# Fitting a minibinder to a LysR family substrate-binding protein

The site on this LysR family transcriptional regulator substrate-binding protein, from Sporolactobacillus inulinus, mixed aromatic and aliphatic surface with charged side chains. A binder had to cover the greasy parts without stranding a charge.

Target: TELPVIIFLSFRYPFLHNYTASTTRGELDCGFVNKLEIKSFQITSLKKDRILCIVSPQSKLYHQKTVSFDQLRKQPFIMPAFGGNHEVKQLLAAHNCKPEIRFELMEENAILAMVRNHLGISILPELVLPDQIAPLKAIPFSEESFRTIGLATRIPPSPAAKCFAEITKELIAEFA

Starting 63-residue minibinder: DFFFFLFDTKNYSPEEKKILKHLLKRAKELIKKDGDPTPETAKQVMLFIQFLFRLIIKSRKHQ

Modelled complex:
Amino acid sequence: TELPVIIFLSFRYPFLHNYTASTTRGELDCGFVNKLEIKSFQITSLKKDRILCIVSPQSKLYHQKTVSFDQLRKQPFIMPAFGGNHEVKQLLAAHNCKPEIRFELMEENAILAMVRNHLGISILPELVLPDQIAPLKAIPFSEESFRTIGLATRIPPSPAAKCFAEITKELIAEFA
Amino acid sequence: DFFFFLFDTKNYSPEEKKILKHLLKRAKELIKKDGDPTPETAKQVMLFIQFLFRLIIKSRKHQ
């Protein structure tokens, strides 16, 4: 059972999870989401968050500048389970990719530890990665692979939510 | 002044610190304009600003 999901970004963004629960109960006016439509909210697309392949130095893929989804088929795979596995499963299905799943983990640091110990490769959104993952590499896919991060504002927005949305859009345009 | 407790700036570049300073200035303006009735509202604004900062920094790092 999926939440009516405004999420997903990870345990690193607990306020986004709380926002999802609060907006369902009408307690919050706005928040960041990875969905394009939510009833009673306006969604403004902010950025594409890349989905990246995580490999150790022992991987045959380690020195590639990009990887294809076909190359995952023959690799032991560590499946991320955040958000009920939905986004990762949909991405793999969209590319006709059925990797050999060896482990399924809820937490990104555990996934990174498994990859570091040469137990398989994984895929993770760029936003959830630590600033440093060396000696691991996060390699982009040659195929289009991203999730869209948006700003959800209730309709009609409170004055604070309206102001925050304007500031968010301005800062994204100026600095991102 | 709880704004400063949400950020550990030791590892940020000068450009990242400039961006953070700008974001914090705008957050203070937002709280003042809202006629803020609660500290909880201010904390929620700062958490949203923290996420926005991470989104900006991660986007710039990998472009």
């Amino acid at each position: 059972t999926e939440l009516p999901v405004i999420i997903f970004l990870s345990f690193r963004y607990p306020f986004l999870h709380n926002y999802t629960a609060s907006t369902t109960r009408g307690e919050l006016d706005c928040g960041f989401v990875n969905k394009l439509e939510i009833k009673s909210f306006q969604i403004t697309s902010l950025k594409k968050d890349r989905i990246l392949c995580i490999v150790s130095p022992q991987s045959k893929l380690y020195h590639q500048k990009t990887v294809s989804f076909d190359q995952l088929r023959k690799q032991p795979f560590i499946m991320p389970a955040f958000g009920g596995n939905h986004e990762v499963k949909q991405l793999l299905a969209a590319h006709n990719c059925k990797p050999e799943i060896r482990f399924e983990l809820m937490e990104e640091n555990a996934i990174l530890a498994m990859v570091r110990n040469h137990l398989g490769i994984s895929i993770l959104p760029e936003l959830v990665l630590p600033d440093q993952i060396a000696p691991l590499k996060a390699i982009p896919f040659s195929e289009e692979s991203f999730r869209t991060i948006g700003l959800a504002t209730r309709i009609p927005p409170s004055p604070a939510a309206k102001c925050f949305a304007e500031i968010t859009k301005e800062l994204i345009a100026e600095f991102a | 002044d709880f704004f400063f407790f949400l950020f550990d700036t030791k590892n940020y570049s000068p450009e990242e610190k400039k961006i953070l300073k700008h974001l914090l200035k705008r957050a203070k303006e937002l709280i003042k304009k809202d006629g803020d009735p609660t500290p909880e509202t201010a904390k929620q604004v700062m958490l949203f600003i923290q996420f926005l900062f991470r989104l900006i920094i991660k986007s710039r790092k990998h472009q």

All structures were computed, and every outcome was inferred from those models rather than measured. Each variant was built on, and compared with, the best design so far, the incumbent. Mutated residues are the binder's, and the partners they touch are the target's.

## L47→V/L55→R/R60→L

In the binder's third helix, L47 touched F15, L55 lay against L46, K47, I149 and I172, and R60 hydrogen-bonded to the F175 backbone. The variant ranked lower. It could not be placed reliably, perhaps because arginine brought charge into a largely nonpolar patch beside target K47.

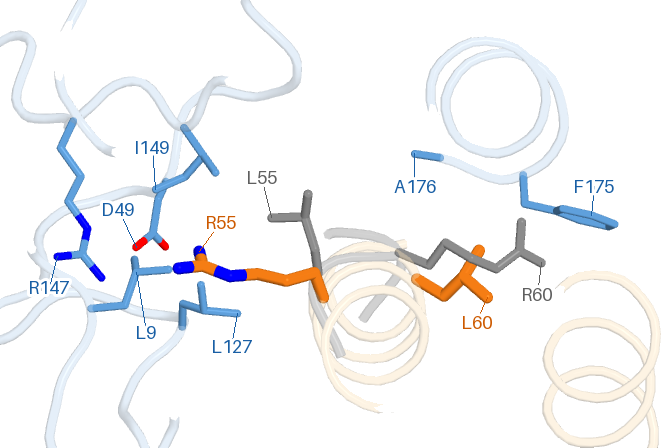
L55→R and R60→L, overlaid on the earlier pose near target I149 and F175, with old side chains gray, new ones orange and target residues blue. These views use one predicted model apiece and draw its polar contacts as dashes; only those that persist from model to model count as bonds in the text.

## Q44→S/L55→I/H62→N

Q44 had no regular partner, L55 occupied its nonpolar patch, and H62 hydrogen-bonded to E126. Predicted affinity was essentially unchanged. Isoleucine met F32, K47 and L127, apparently an adequate substitute, while asparagine only grazed E126.

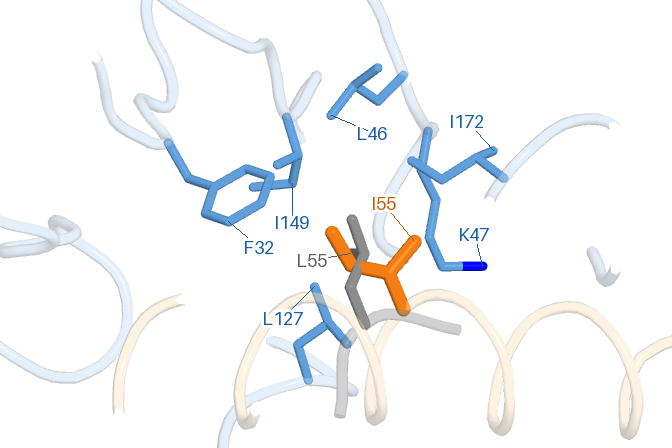
L55→I among target F32, K47, L127 and I149.

## L47→V/F51→N/R60→L

L47 and R60 changed again, now with F51, which lay against Y13, F32, L127 and I149. The predicted effect was negative. No dependable pose emerged; an amide probably suited those neighbors poorly, though the other mutations had also featured in the earlier loss.

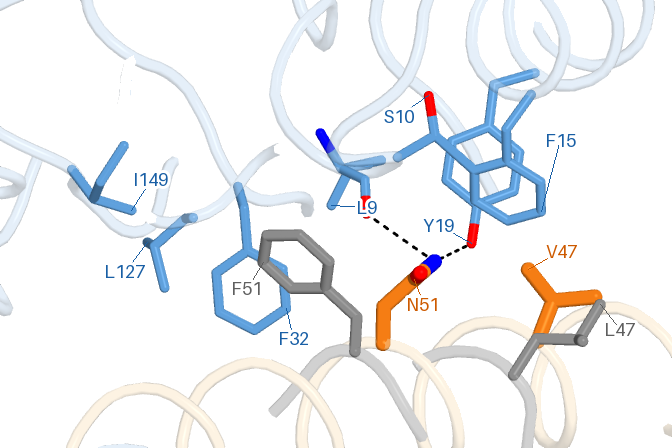
F51→N and L47→V near target F15, F32 and L127.

## F48→N/L55→I

F48 spread across F15, Y19, C30, G31, F32 and F164, while L55 reached I149 and I172. The variant ranked level with the incumbent. In a shifted pose, asparagine still touched F15, F32 and F164, suggesting that the ring was dispensable.

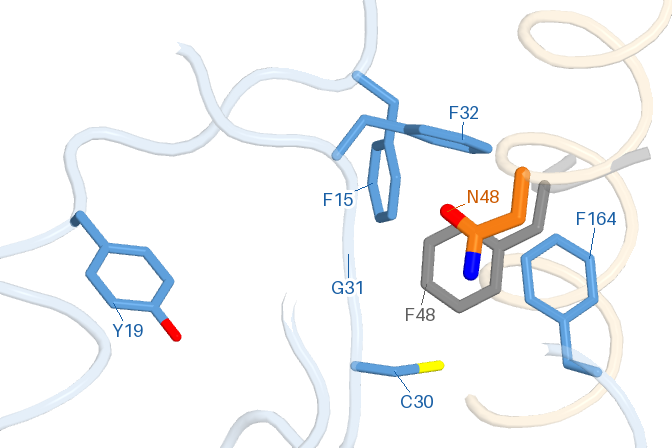
F48→N beside target F15, F32 and F164.

## K10→R/L30→V/Q44→S

Of these, only L30, in the second helix, had lasting partners, C163 and F164. The variant was predicted to bind more tightly and became the incumbent. Valine added A160, serine brushed L28, and R10 stayed clear in its loop. The binder moved, and its K61 formed a salt bridge with target D131. A shorter side chain at position 30 may have allowed this reseating, but its contribution was not isolated.

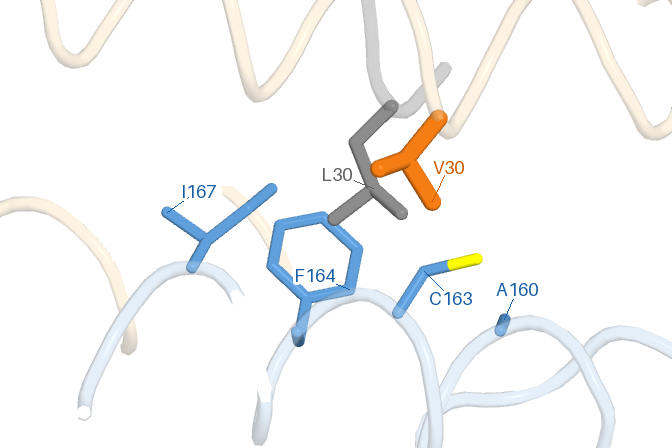
L30→V against target A160, C163 and F164.

## Q50→M/F51→Y

Q50 now touched F11, and F51 nestled among L9, F11, F32 and L127. Predicted affinity fell. Methionine scarcely reached F11, tyrosine traded L9 and L127 for I6, and the shifted binder lost its K61 salt bridge. The added hydroxyl may have fitted poorly in this greasy pocket.

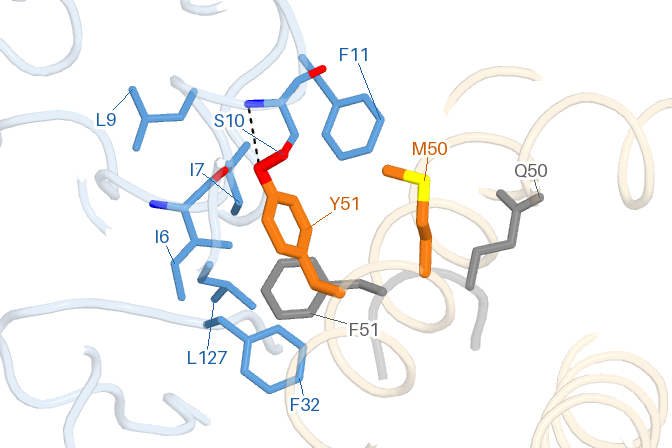
F51→Y and Q50→M near target I6, L9, F11 and F32.

## I19→V/S59→E

I19, in the second helix, rested on F175, and S59 sat against K47 and A176. The variant ranked much lower. The model gave no trustworthy arrangement; valine may have covered F175 less well, or glutamate may have been too large despite the nearby lysine.

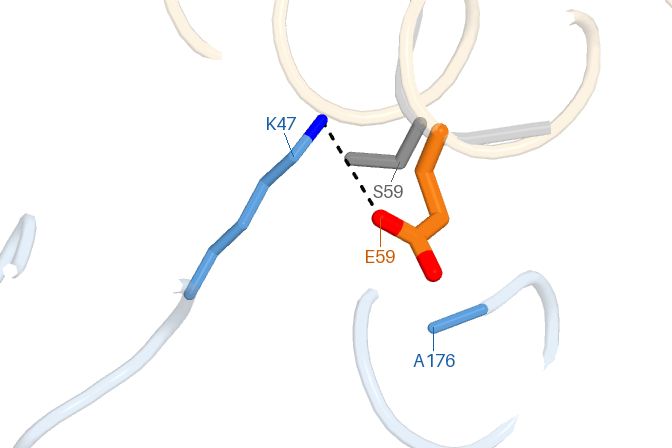
S59→E near target K47 and A176.

## F51→L/L52→Y/H62→M

F51 filled its pocket, L52 contacted F32, T168 and I172, and H62 hydrogen-bonded to E126. The predicted effect was strongly negative. Placement became uncertain, plausibly because the mutations together removed a ring, crowded a leucine's site and gave up a polar bond.

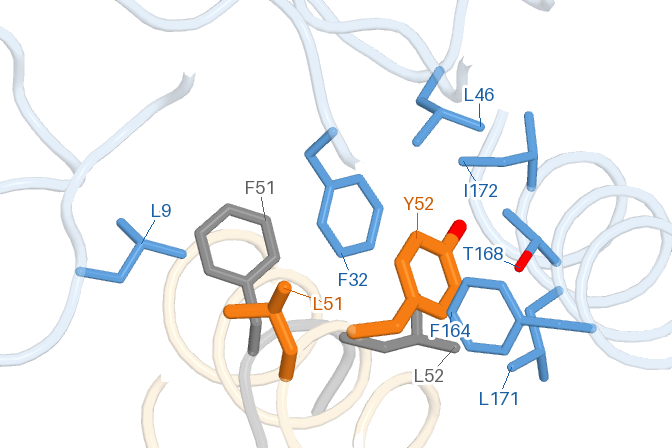
L52→Y and F51→L around target F32, T168 and I172.

## F51→I/R60→I

These mutations replaced the ring beside F11 and F32 and the arginine bonded to the F175 backbone. Predicted affinity fell sharply. No convincing complex resulted. Isoleucine offers neither a flat aromatic face nor a side-chain hydrogen-bond donor, and either loss could have mattered.

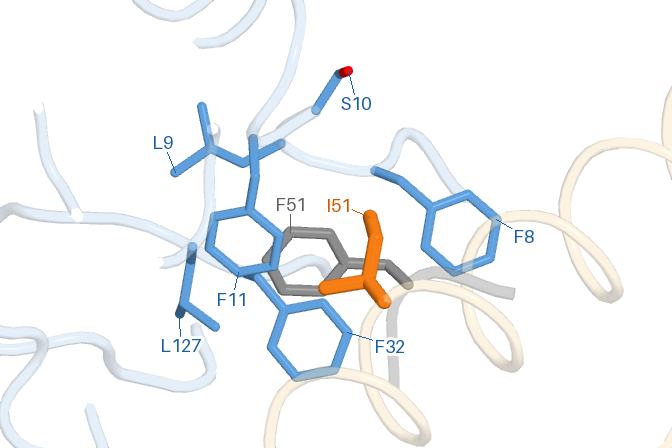
F51→I near target L9, F11, F32 and L127.

## F48→N/H62→Q

F48 now contacted L28, C30, G31, F32, L151 and F164, and H62 still bonded to E126. The variant ranked higher and took over as incumbent. Asparagine retained L28, F32 and F164, glutamine hydrogen-bonded to K47 while touching E126, and binder K33 gained P159, A160 and C163. Since F48→N had earlier been part of a neutral pair, the gain may have depended on glutamine or the intervening mutations.

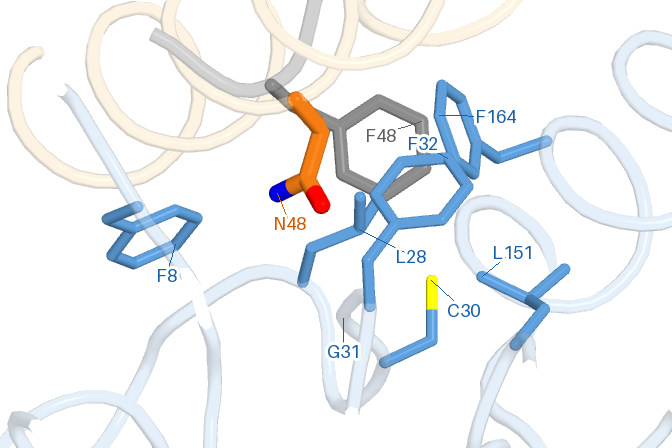
F48→N near target L28, F32 and F164.

## I19→V/R26→Y/K33→L

Along the second helix, I19 touched F175, R26 lay on I167 and paired with E170, and K33 covered P159, A160 and C163. The variant was predicted to bind much more weakly. Valine kept F175, leucine lost P159, and tyrosine gained L171 but forfeited the salt bridge. That lost charge pair was a plausible cause, although I19→V had also appeared in an earlier steep drop.

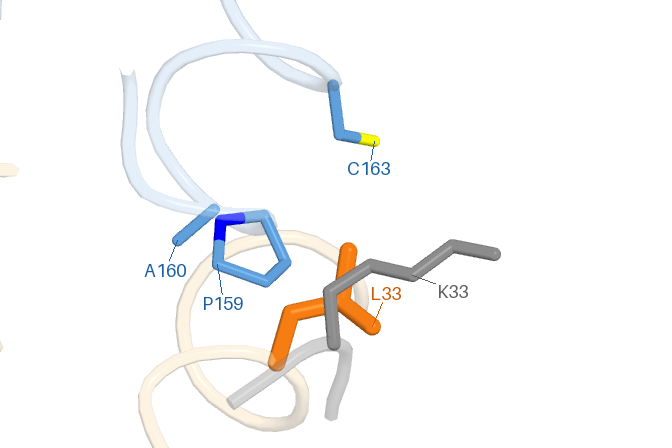
K33→L beside target P159, A160 and C163.

## L6→I/V30→A

L6, in the first helix, had no persistent partner, whereas V30 touched A160, C163 and F164. The variant ranked far below the incumbent. Its position on the target was unresolved. Alanine may have been too small for the patch, or isoleucine may have disturbed the binder's own fold.

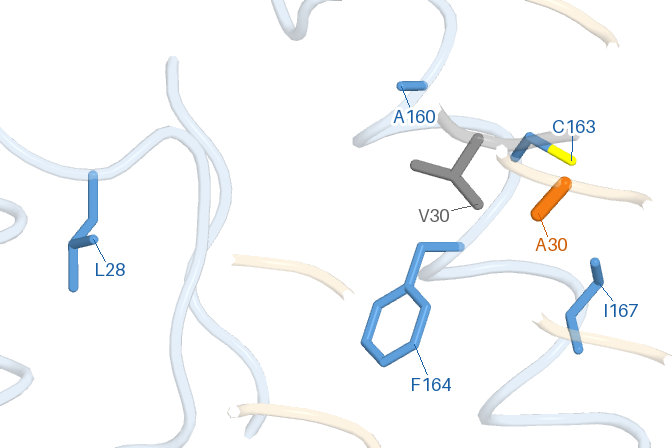
V30→A near target A160, C163 and F164.

## L6→K/L55→D

L6 lay away from the target, and L55 contacted K47 and I172. The predicted effect was negative. The binder adopted another pose, with lysine unengaged and aspartate skimming S10, F11 and R12. As with arginine earlier, charge at position 55 seemed unwelcome.

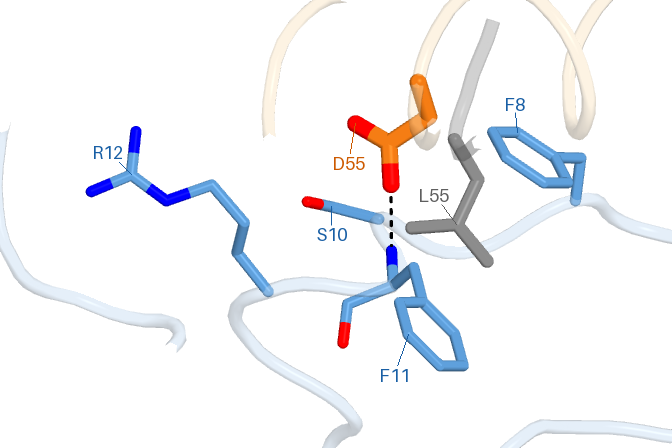
L55→D near target S10, F11 and R12, with the old binder overlaid on the new pose.

## N48→Q/R54→S/K58→D

N48 touched L28, F32 and F164, and R54 leaned on F11. K58 touched L127, hydrogen-bonded to the L129 backbone and paired with D131. Predicted affinity held about steady, leaving the incumbent in place. Glutamine kept only F164, and serine grazed L127. Aspartate found a salt bridge with K47, perhaps offsetting the lost bonds and its proximity to acidic D49 and E126.

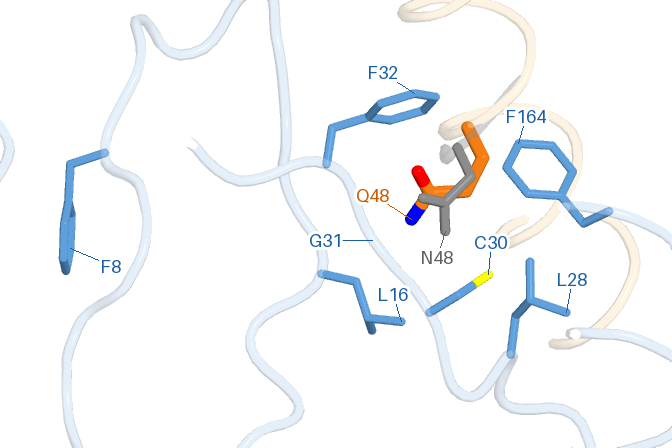
N48→Q near target L28, F32 and F164.

## D34→S/R54→K

D34, in the second helix, hydrogen-bonded to the A160 backbone, while R54 lay against F11. Predicted affinity rose, and both mutations were kept. Serine only brushed A160, but lysine retained F11 and bonded to the L9 backbone. Binder L52 also reached target F164, though some contacts elsewhere lapsed. The new bond may have helped, but neither mutation was tried alone.

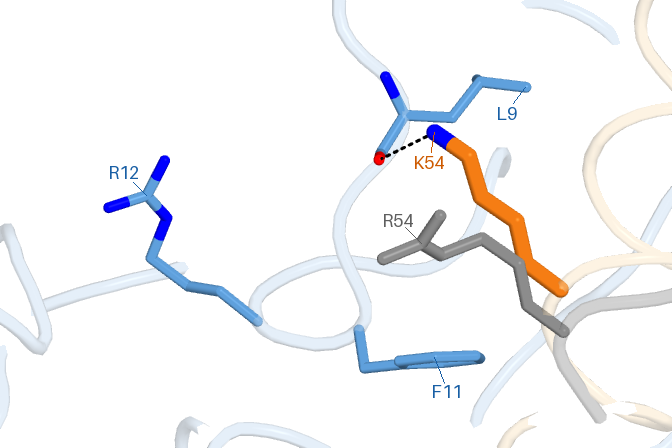
R54→K beside target L9 and F11.

## K33→V/K58→V

K33 touched A160 and C163, while K58 contacted F11 and L127 and bonded to L129 and D131. The ranking hardly moved, and the incumbent stayed. V33 met P159 and C163, and V58 met E126 and L127. In the shifted pose, binder F51 gained target L127 and I149, possibly compensating for lost polar bonds.

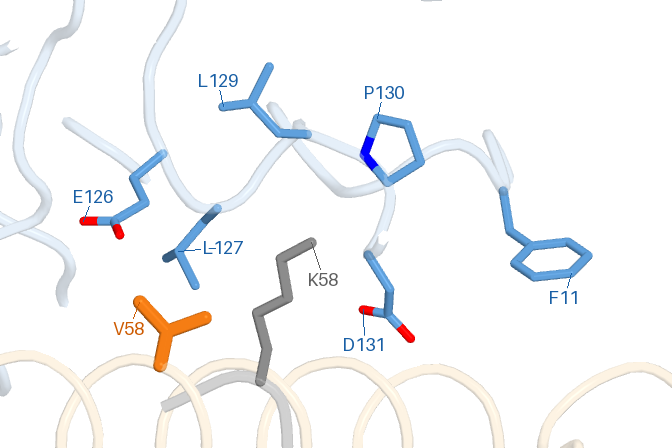
K58→V near target E126, L127 and D131.

## What this target wants

The best design carried K10→R/L30→V/D34→S/Q44→S/F48→N/R54→K/H62→Q and ranked far above the start, with a confidently modelled interface.

Final sequence: DFFFFLFDTRNYSPEEKKILKHLLKRAKEVIKKSGDPTPETAKSVMLNIQFLFKLIIKSRKQQ

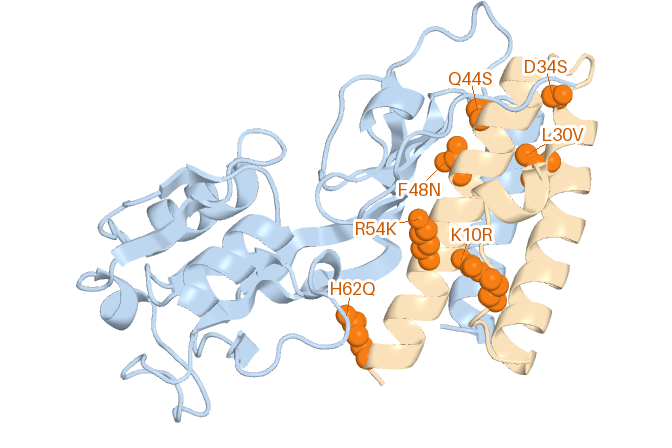
The final complex, with the target pale blue, the binder pale orange and side chains that differ from the start as orange spheres.

The predictions favor a hydrophobic core on the binder's third helix: F51 against target F11, P14 and F32, L52 against F32, F164, T168 and I172, and an uncharged aliphatic residue at 55. Binder position 48 needed no ring and accommodated an amide. On the second helix, they favor I19 against target F175 and valine at 30 against A160 and F164.

Around that core, the preferred design paired binder R26 with target E170 and K61 with D131. Its K54 and R60 bonded to the target backbone at L9 and F175, and its S59 and Q62 to target K47. Binder K58 was replaceable despite its many contacts.

The models argue against replacing binder F51 or R60, shortening I19, charging position 55, or introducing Y26, A30, Y52 or E59. Each of those changes came with other mutations, so the individual warnings remain inferences.